# Side-chain substitutions in a minibinder against a Paenibacillaceae AraC family regulator

The site on this AraC family transcriptional regulator from Paenibacillaceae poses a problem of mixed chemistry. Acidic side chains, which are costly to bury without hydrogen-bonding partners, lie alongside leucines, threonines and a cysteine that offer nonpolar surface. An 84-residue minibinder had to accommodate both.

Target sequence: MVGTIASDEQWQAIITNDLSYDTQFWYGVHSTKIVCRPSCRSRNPGRNGISIYDSIQLAFTQGYRPCKRCKPEAISIPQQQWIESVQLWIDEHLHEQLTLTMIAKHNHSSPYHLQRVFKQQLGISPNRYIQQQRMKEAAQLLVTTKLSVATIGECIGMNNATYFNTLFTKIMGLSPLQYRKSKCGNIQNDEGDYDD

Starting binder sequence: SNNGFHISDEELRILIEKVARMSPEELDELVEELAPFLSPSTARTARGMGKERTQAGYELIASLIQFTDHPGVNELFRRAMRMN

Predicted structure:
């Protein structure tokens, strides 16, 4: 597929070498057939001498080769930034009934690819990440509210109170009620290491 | 002491009812005004649960107002109680 013309925002990112755009698009220099990331300092292109690609693979299919200086195909940078955006999306939707299919769809991936890359980059599965984040928020709500355990579970996307209690105890080392009691009833025992 | 938690059980019950009657726009505004006094994760939970329009969400938002002893949050409480 042919690349697109740079928007004013994309062009500004290229000429200022803006690192914050390095996972959003790539540009191909027509004269050299080299594809670069926006922050690349090796090129001084004219705006009409470049094409924009939302996927580096599209640039490859158009005959571009990757810049050896900025290494725009390096999996660690784009995958790390993509996984960070997936984490943010998950954190914003913890209260929902999440499935791997939903997460993958909203983040423009297949479930298999998401699980593989997520585990490669973070060392844990998306499901385990979700569980950990839910338990951390539950711990916060236990201390900052008087809500019942069942209501807290509902607020974090866990409607099964028995499973919530079991998982919380496994991850945090104390039941939800024991955790609340230990944090609310004791100034001298503020150890602070249970949430890390 | 728990001075910031002087909301009586009756006042909390009324606050929950007031929160439940807010329009989506009113509730979003309340949550955004409350958010600076919350941890980032709790603010996200309050935003999400506010949009769900459930009893658990109304209880959450009311409880967060109850537990924050700050003039800005106290004003949010008073404003919510005056609504209708």
């Amino acid at each position: 597929m042919v690349g697109t013309i740079a928007s004013d925002e994309q062009w500004q990112a290229i000429i200022t070498n803006d690192l914050s755009y390095d996972t959003q698009f790539w540009y191909g220099v027509h004269s050299t057939k080299i594809v670069c990331r926006p922050s690349c300092r090796s090129r001084n292109p004219g705006r009409n001498g470049i094409s924009i690609y939302d996927s580096i693979q599209l640039a490859f299919t158009q005959g571009y080769r990757p810049c050896k200086r900025c290494k725009p195909e390096a999996i660690s940078i784009p995958q790390q930034q993509w996984i960070e955006s997936v984490q943010l999306w998950i954190d914003e939707h913890l209260h929902e009934q999440l499935t791997l299919t939903m997460i993958a769809k909203h983040n423009h991936s297949s479930p298999y690819h998401l699980q593989r890359v997520f585990k490669q980059q973070l060392g844990i599965s998306p499901n385990r990440y979700i569980q950990q984040q839910r338990m951390k928020e539950a711990a916060q709500l236990l201390v900052t509210t008087k809500l019942s355990v069942a209501t807290i579970g509902e607020c974090i996307g866990m409607n099964n109170a028995t499973y919530f209690n079991t998982l919380f105890t496994k991850i945090m080392g104390l039941s939800p009620l024991q955790y609340r009691k230990s944090k609310c009833g004791n100034i001298q025992n503020d150890e602070g290491d249970y949430d890390d | 002491s728990n001075n910031g938690f002087h909301i009586s059980d009756e006042e909390l019950r009324i606050l929950i009812e007031k929160v439940a009657r807010m329009s989506p726009e009113e509730l979003d505004e309340l949550v955004e005004e409350l958010a600076p006094f919350l941890s980032p994760s709790t603010a996200r939970t309050a935003r999400g649960m506010g949009k769900e329009r459930t009893q658990a969400g109304y209880e959450l938002i009311a409880s967060l107002i109850q537990f924050t002893d700050h003039p800005g949050v106290n004003e949010l409480f008073r404003r919510a109680m005056r609504m209708n």

All structures were computed, and each effect was inferred by comparing predicted interfaces rather than by measurement. Each design was built on and compared with the best so far, termed the reference, initially the starting binder. Substituted positions always belong to the binder.

## 1. Ser41His

The binder bearing Ser41His was predicted to underperform the reference by a wide margin. Ser41, in helix 3, had hydrogen-bonded to target Glu137; with histidine, no reliable complex emerged. The ring may have been too bulky to take the place of a small hydroxyl.

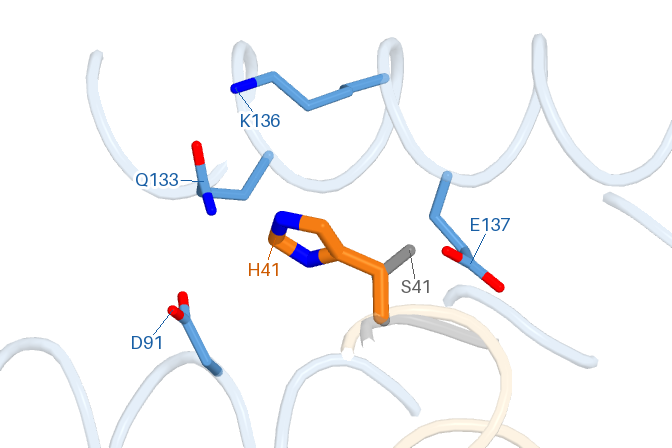
Ser41His near target Asp91, Gln133, Lys136 and Glu137, with the old side chain gray, the new one orange and target residues blue. These views use one predicted model apiece and draw its polar contacts as dashes; some don't hold up in repeat predictions, and the text doesn't count them.

## 2. Thr42Tyr

With Thr42Tyr, the binder was expected to bind far more loosely. Thr42, also in helix 3, had likewise hydrogen-bonded to target Glu137, and the variant could not be placed with confidence. Tyrosine retains a hydroxyl, but on a long, rigid side chain that probably did not fit.

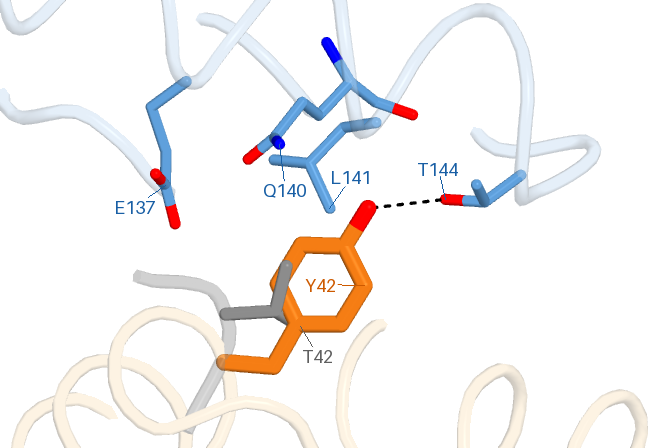
Thr42Tyr near target Glu137, Gln140, Leu141 and Thr144.

## 3. Leu60Met

According to the model, the binder with Leu60Met should bind less avidly than the reference. Both side chains packed from helix 4 against target Leu141, Leu147 and Cys155, so the contacts did not explain the loss. Branched leucine may have filled this hydrophobic patch better than flexible methionine.

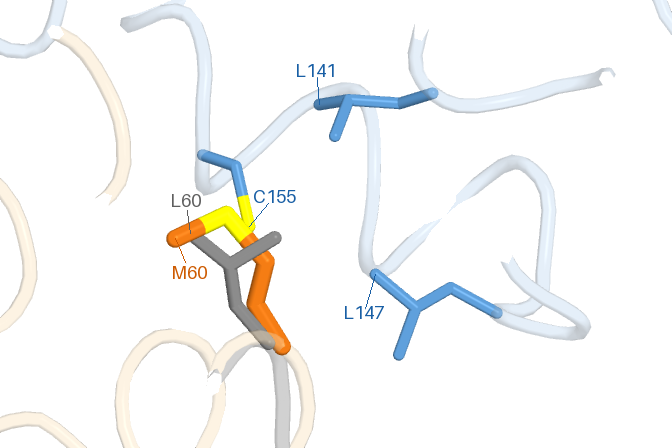
Leu60Met beside target Leu141, Leu147 and Cys155.

## 4. Phe67Met

The predicted affinity of the Phe67Met variant came out ahead of the reference. In helix 4, Phe67 had rested on target Thr144, Thr145 and Lys146, whereas methionine touched only Thr144 and Lys146. A pliable chain perhaps suited this polar turn from helix to loop better than a rigid ring. This design became the reference.

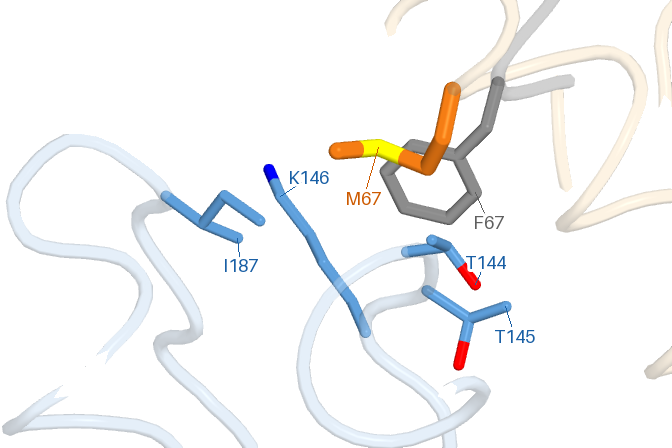
Phe67Met near target Thr144, Thr145, Lys146 and Ile187.

## 5. Met49Phe

In terms of computed binding, Met49Phe was a step backward. The phenylalanine, in helix 3, kept methionine's contacts with target His95 and Cys155 and also reached Glu154. Elsewhere, binder Ser63 gained a hydrogen bond to the backbone of target Lys146, and binder Glu52 no longer lay close to the like-charged target Glu96. These apparent gains left the decline unexplained, although the ring may have fitted less comfortably.

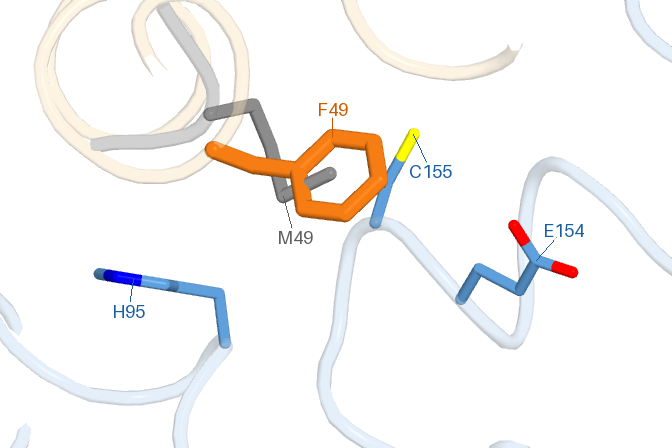
Met49Phe beside target His95, Glu154 and Cys155.

## 6. Arg44Lys and Leu60Glu

The variant carrying Arg44Lys and Leu60Glu behaved in the model as a severely compromised binder, with no credible binding mode. Arg44, in helix 3, had lain against target Asp91 and Glu92, and Leu60 against Leu147 and Cys155. Lysine preserved the positive charge, whereas glutamate brought a carboxylate to a hydrophobic patch. The latter seemed the likelier cause, but the two were not separated.

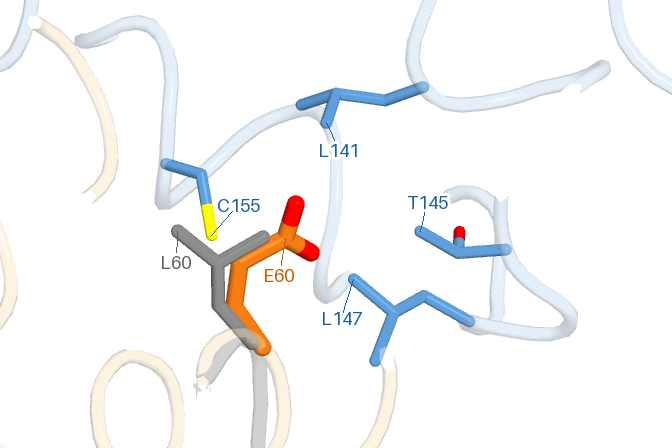
Leu60Glu near target Leu141, Thr145, Leu147 and Cys155, with the variant superposed on the earlier design's pose.

## 7. Ser39Thr and Leu60Phe

The binder bearing Ser39Thr and Leu60Phe fell far short of the reference in the prediction, and its placement was uncertain. Ser39, in a loop, had only grazed target Gln140, while Leu60 had packed against Leu147 and Cys155. An aromatic ring might have overfilled leucine's space, though the threonine could also have contributed.

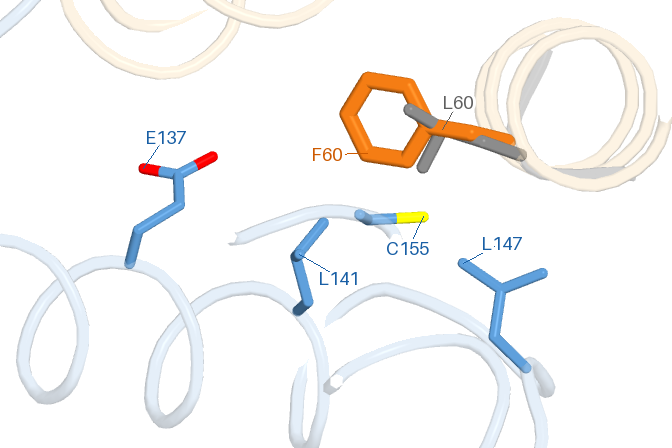
Leu60Phe near target Glu137, Leu141, Leu147 and Cys155.

## 8. Ala56Met

Once Ala56Met was introduced, modelled binding became much looser. Ala56, in helix 4, had sat against target Glu154, and the variant yielded no dependable complex. Contact through a methyl group implies a close approach, probably leaving little room for methionine.

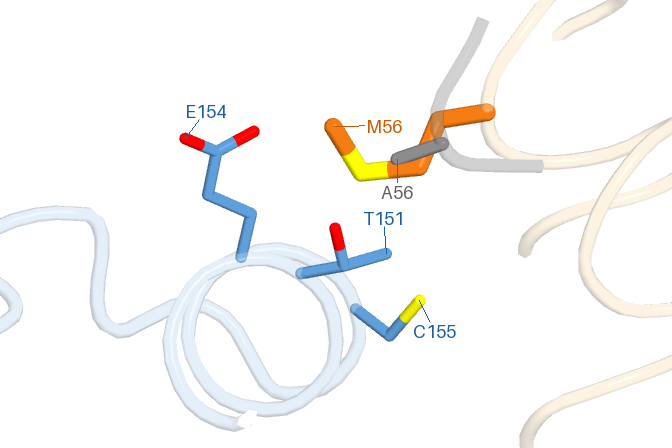
Ala56Met near target Thr151, Glu154 and Cys155.

## 9. Ala56Leu

The binder with Ala56Leu was expected to bind far less avidly than the reference. Leucine reached target Cys155 as well as Glu154, and binder Arg44 gained a salt bridge to target Asp91. However, binder Thr42 lost its hydrogen bond to target Glu137, and binder Thr45 and Leu60 parted from target Cys155 and Leu147, respectively. The extra bulk apparently displaced both helices.

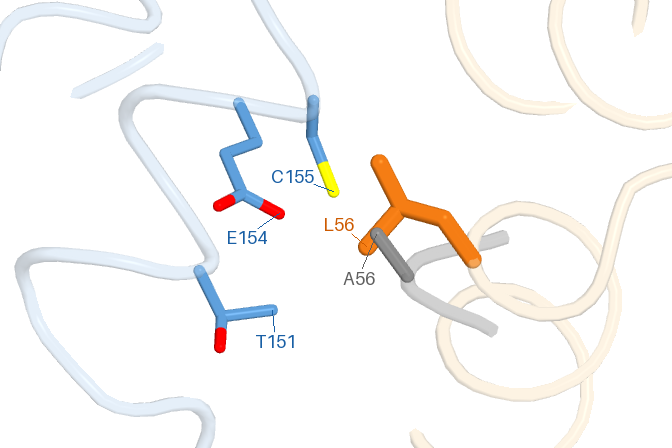
Ala56Leu beside target Thr151, Glu154 and Cys155.

## 10. Glu52Lys

Set against the reference, the computed affinity of the Glu52Lys variant came out ahead. Glu52, in helix 3, had packed against and hydrogen-bonded to target His95, but lay near the acidic Glu96. Lysine kept the packing and hydrogen-bonded to the His95 backbone. Relief of like-charge repulsion plausibly explained the gain. This design became the reference.

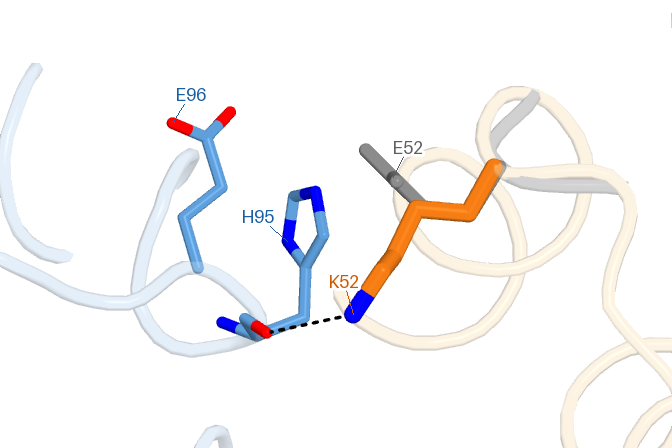
Glu52Lys beside target His95 and Glu96.

## 11. Thr42Ile and Met67Glu

For predicted binding, Thr42Ile with Met67Glu was neither a gain nor a loss. Ile42 exchanged the hydrogen bond to target Glu137 for packing against Gln140 and Leu141, and binder Ser41 gained a hydrogen bond to Gln140. Glu67 gave up target Thr144 but remained against the oppositely charged Lys146. New interactions may have offset those lost, although the individual effects were unresolved. Neither substitution was retained.

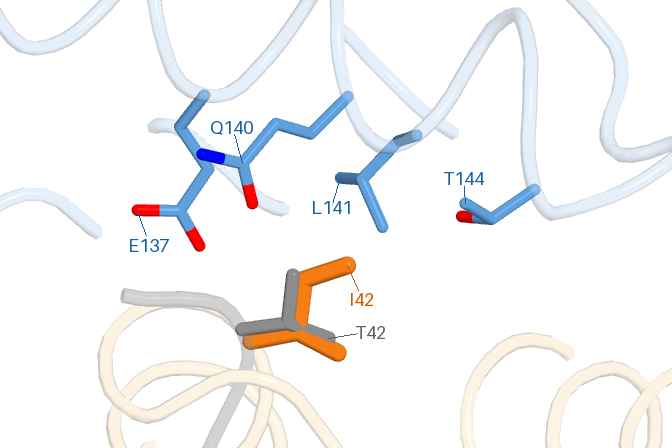
Thr42Ile near target Glu137, Gln140, Leu141 and Thr144.

## 12. Ile14Glu

Variant Ile14Glu behaved in the model as the equal of the reference. Neither side chain at this helix 1 position made a persistent target contact, which presumably explained the indifference to charge. Binder Ser63 gained packing against target Thr145, while binder Thr45 lost its packing against target Glu137. The reference was unchanged.

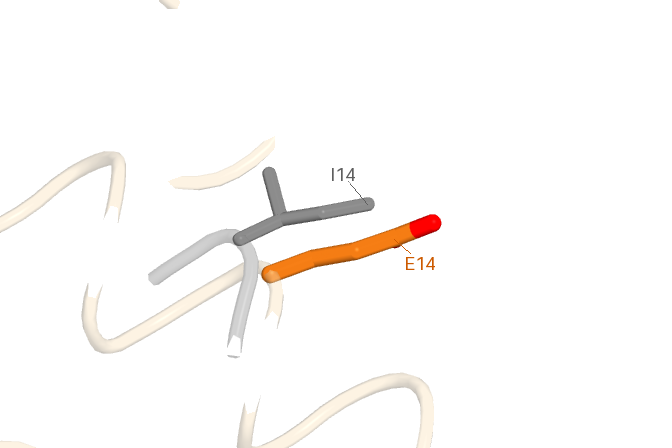
Ile14Glu, with no target residue near enough to be drawn.

## 13. Ala56Leu on the Lys52 background

The binder bearing Ala56Leu, now alongside Lys52, was predicted to underperform the reference greatly. Leucine added target Thr151 and Cys155 to alanine's contact with Glu154, but binder Glu59 lost its hydrogen bond to Thr151. A new backbone hydrogen bond from binder Thr42 to target Glu137 and packing of binder Leu64 against target Thr145 did not compensate. Crowding again seemed the likely cause.

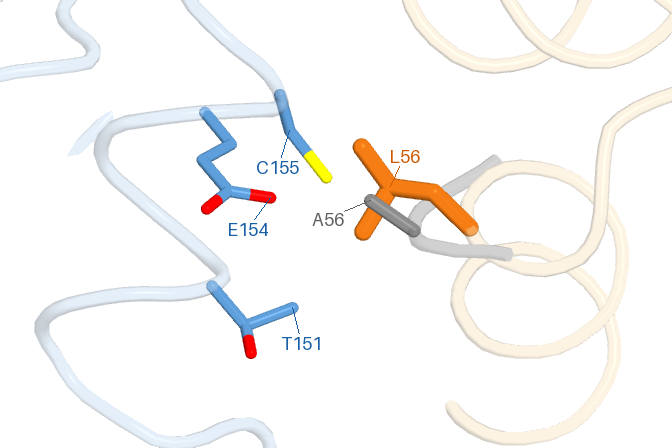
Ala56Leu against target Thr151, Glu154 and Cys155.

## 14. Leu12Thr and Leu64Ile

Once Leu12Thr and Leu64Ile were introduced, the binder was predicted to bind more tightly. Position 12, in helix 1, had no lasting target contact, and position 64, in helix 4, only brushed target Thr145 before and after. Elsewhere, binder Asp9 formed a salt bridge with target Lys146, and binder Ser63 gained packing against Thr145 and a hydrogen bond to the Lys146 backbone. Binder Thr45 lost its packing against target Glu137. The benefit was probably indirect, arising from resettled helices, and could not be assigned to either substitution alone. This design became the reference.

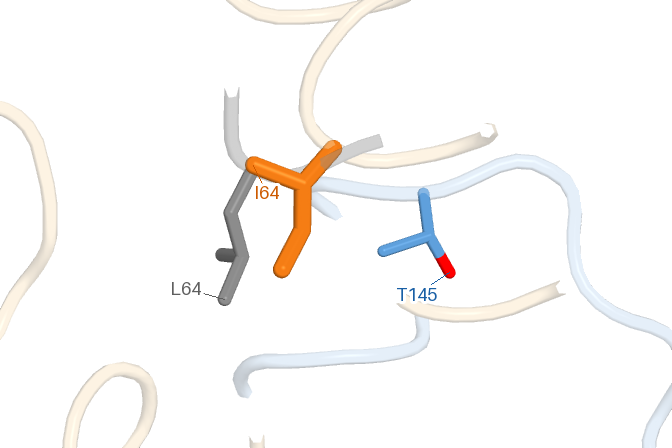
Leu64Ile near target Thr145.

## 15. Thr42Val and Asp69Leu

By prediction, the binder with Thr42Val and Asp69Leu should bind much less avidly than the reference. Valine lost the hydrogen bond to target Glu137 and packed against Gln140, without reaching Leu141 as isoleucine had in design 11. Loop position 69 made no consistent target contact, but nearby binder Gln66 lost its packing against target Lys146. An uncompensated hydrogen bond, a disturbed loop or both could have been responsible.

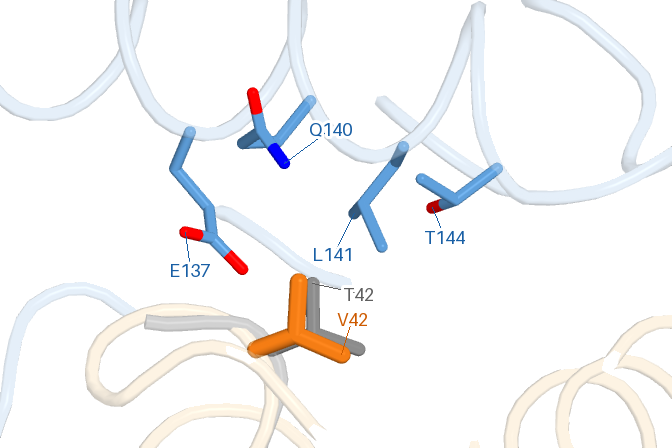
Thr42Val near target Glu137, Gln140, Leu141 and Thr144.

## 16. Thr45Val

The modelled affinity of the Thr45Val variant came out behind the reference. Thr45, in helix 3, had hydrogen-bonded to target Glu137 and packed against Cys155; valine merely packed against both. Because the two side chains are nearly identical in shape, the loss pointed to the hydroxyl as a partner for the carboxylate.

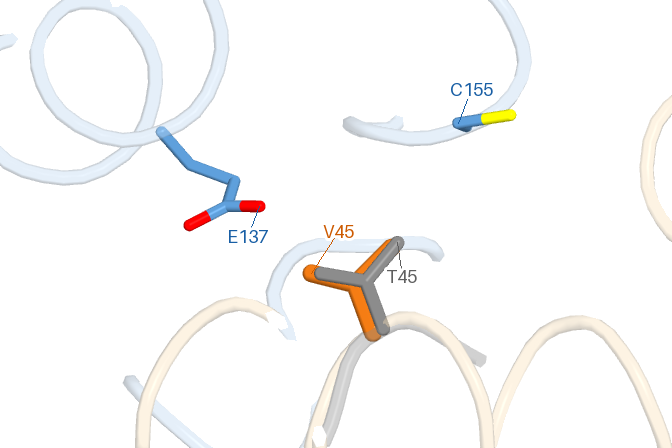
Thr45Val beside target Glu137 and Cys155.

## 17. Met49Arg and Leu60Glu

In terms of predicted binding, Met49Arg with Leu60Glu was a large step backward, and no trustworthy complex was obtained. Met49 had packed against target His95 and Cys155, and Leu60 against Leu147 and Cys155. Charging both positions probably made them costly to bury. Leu60Glu was shared with design 6, which implicated it without isolating it.

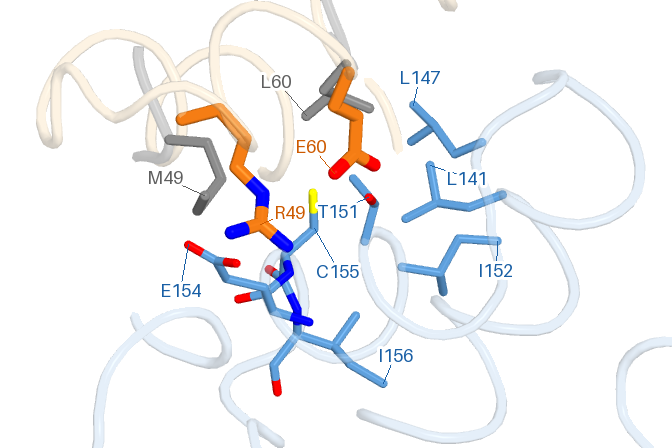
Leu60Glu and Met49Arg near target Leu141, Leu147, Glu154 and Cys155, with the variant superposed on the earlier design's pose.

## 18. Ser1Ile

Variant Ser1Ile was computed to be equivalent to the reference. Neither residue at the N-terminus engaged the target steadily, so the added hydrophobic surface apparently found no partner. Binder Gln66 lost its packing against target Lys146 without evident cost. The substitution was not retained.

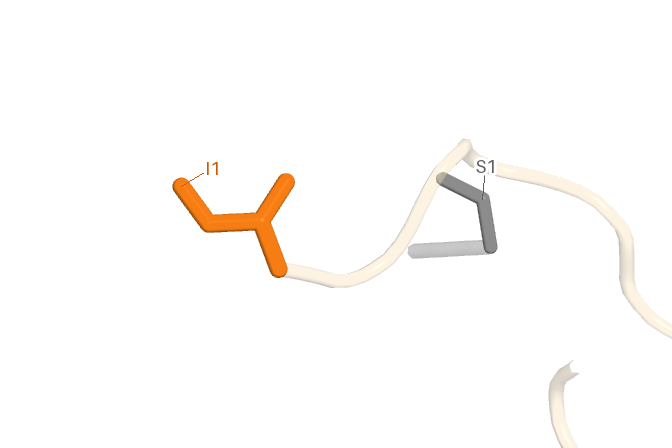
Ser1Ile, with the old binder superposed on the new pose and no target residue near enough to be drawn.

## Final design and requirements of the site

The best binder was design 14, which carried Leu12Thr, Glu52Lys, Leu64Ile and Phe67Met. Its interface was modelled with confidence, and its predicted binding was far better than that of the starting binder.

Final binder sequence: SNNGFHISDEETRILIEKVARMSPEELDELVEELAPFLSPSTARTARGMGKKRTQAGYELIASIIQMTDHPGVNELFRRAMRMN

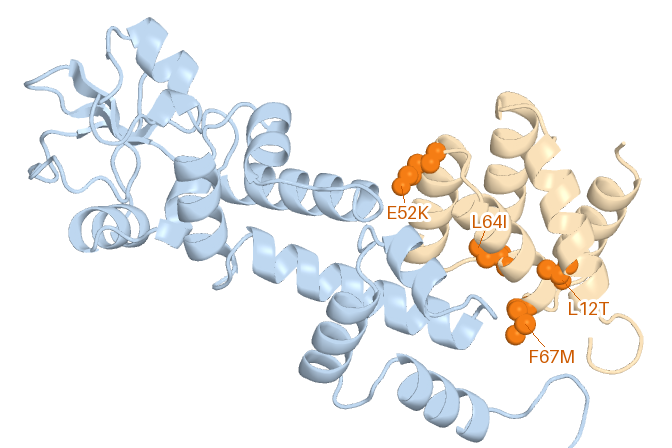
The final complex, with the target pale blue, the binder pale orange and side chains that differ from the start shown as orange spheres.

Helices 3 and 4 carried most of the interface. The predictions favored small hydroxyl side chains at binder positions 41, 42 and 45 around target Glu137, although Ile42 was tolerated in combination with Glu67. Around target Cys155, they favored nonpolar residues of specific size and shape: Met49, Ala56 facing target Glu154, and Leu60 against target Leu147.

At the margins, the predictions preferred lysine to glutamate at position 52, near target His95 and Glu96, and methionine to phenylalanine at position 67. The favored design also set binder Asp9 and Ser63 against target Lys146, Arg44 against target Asp91 and Glu92, and Glu59 against target Thr151, though none of these was varied alone.

The predictions argued against rings at positions 41, 42 and 49, added bulk at 56, loss of the hydroxyl at 45 and replacement of Leu60, probably above all by a charged or aromatic residue. Additional contacts alone did not ensure better predicted binding.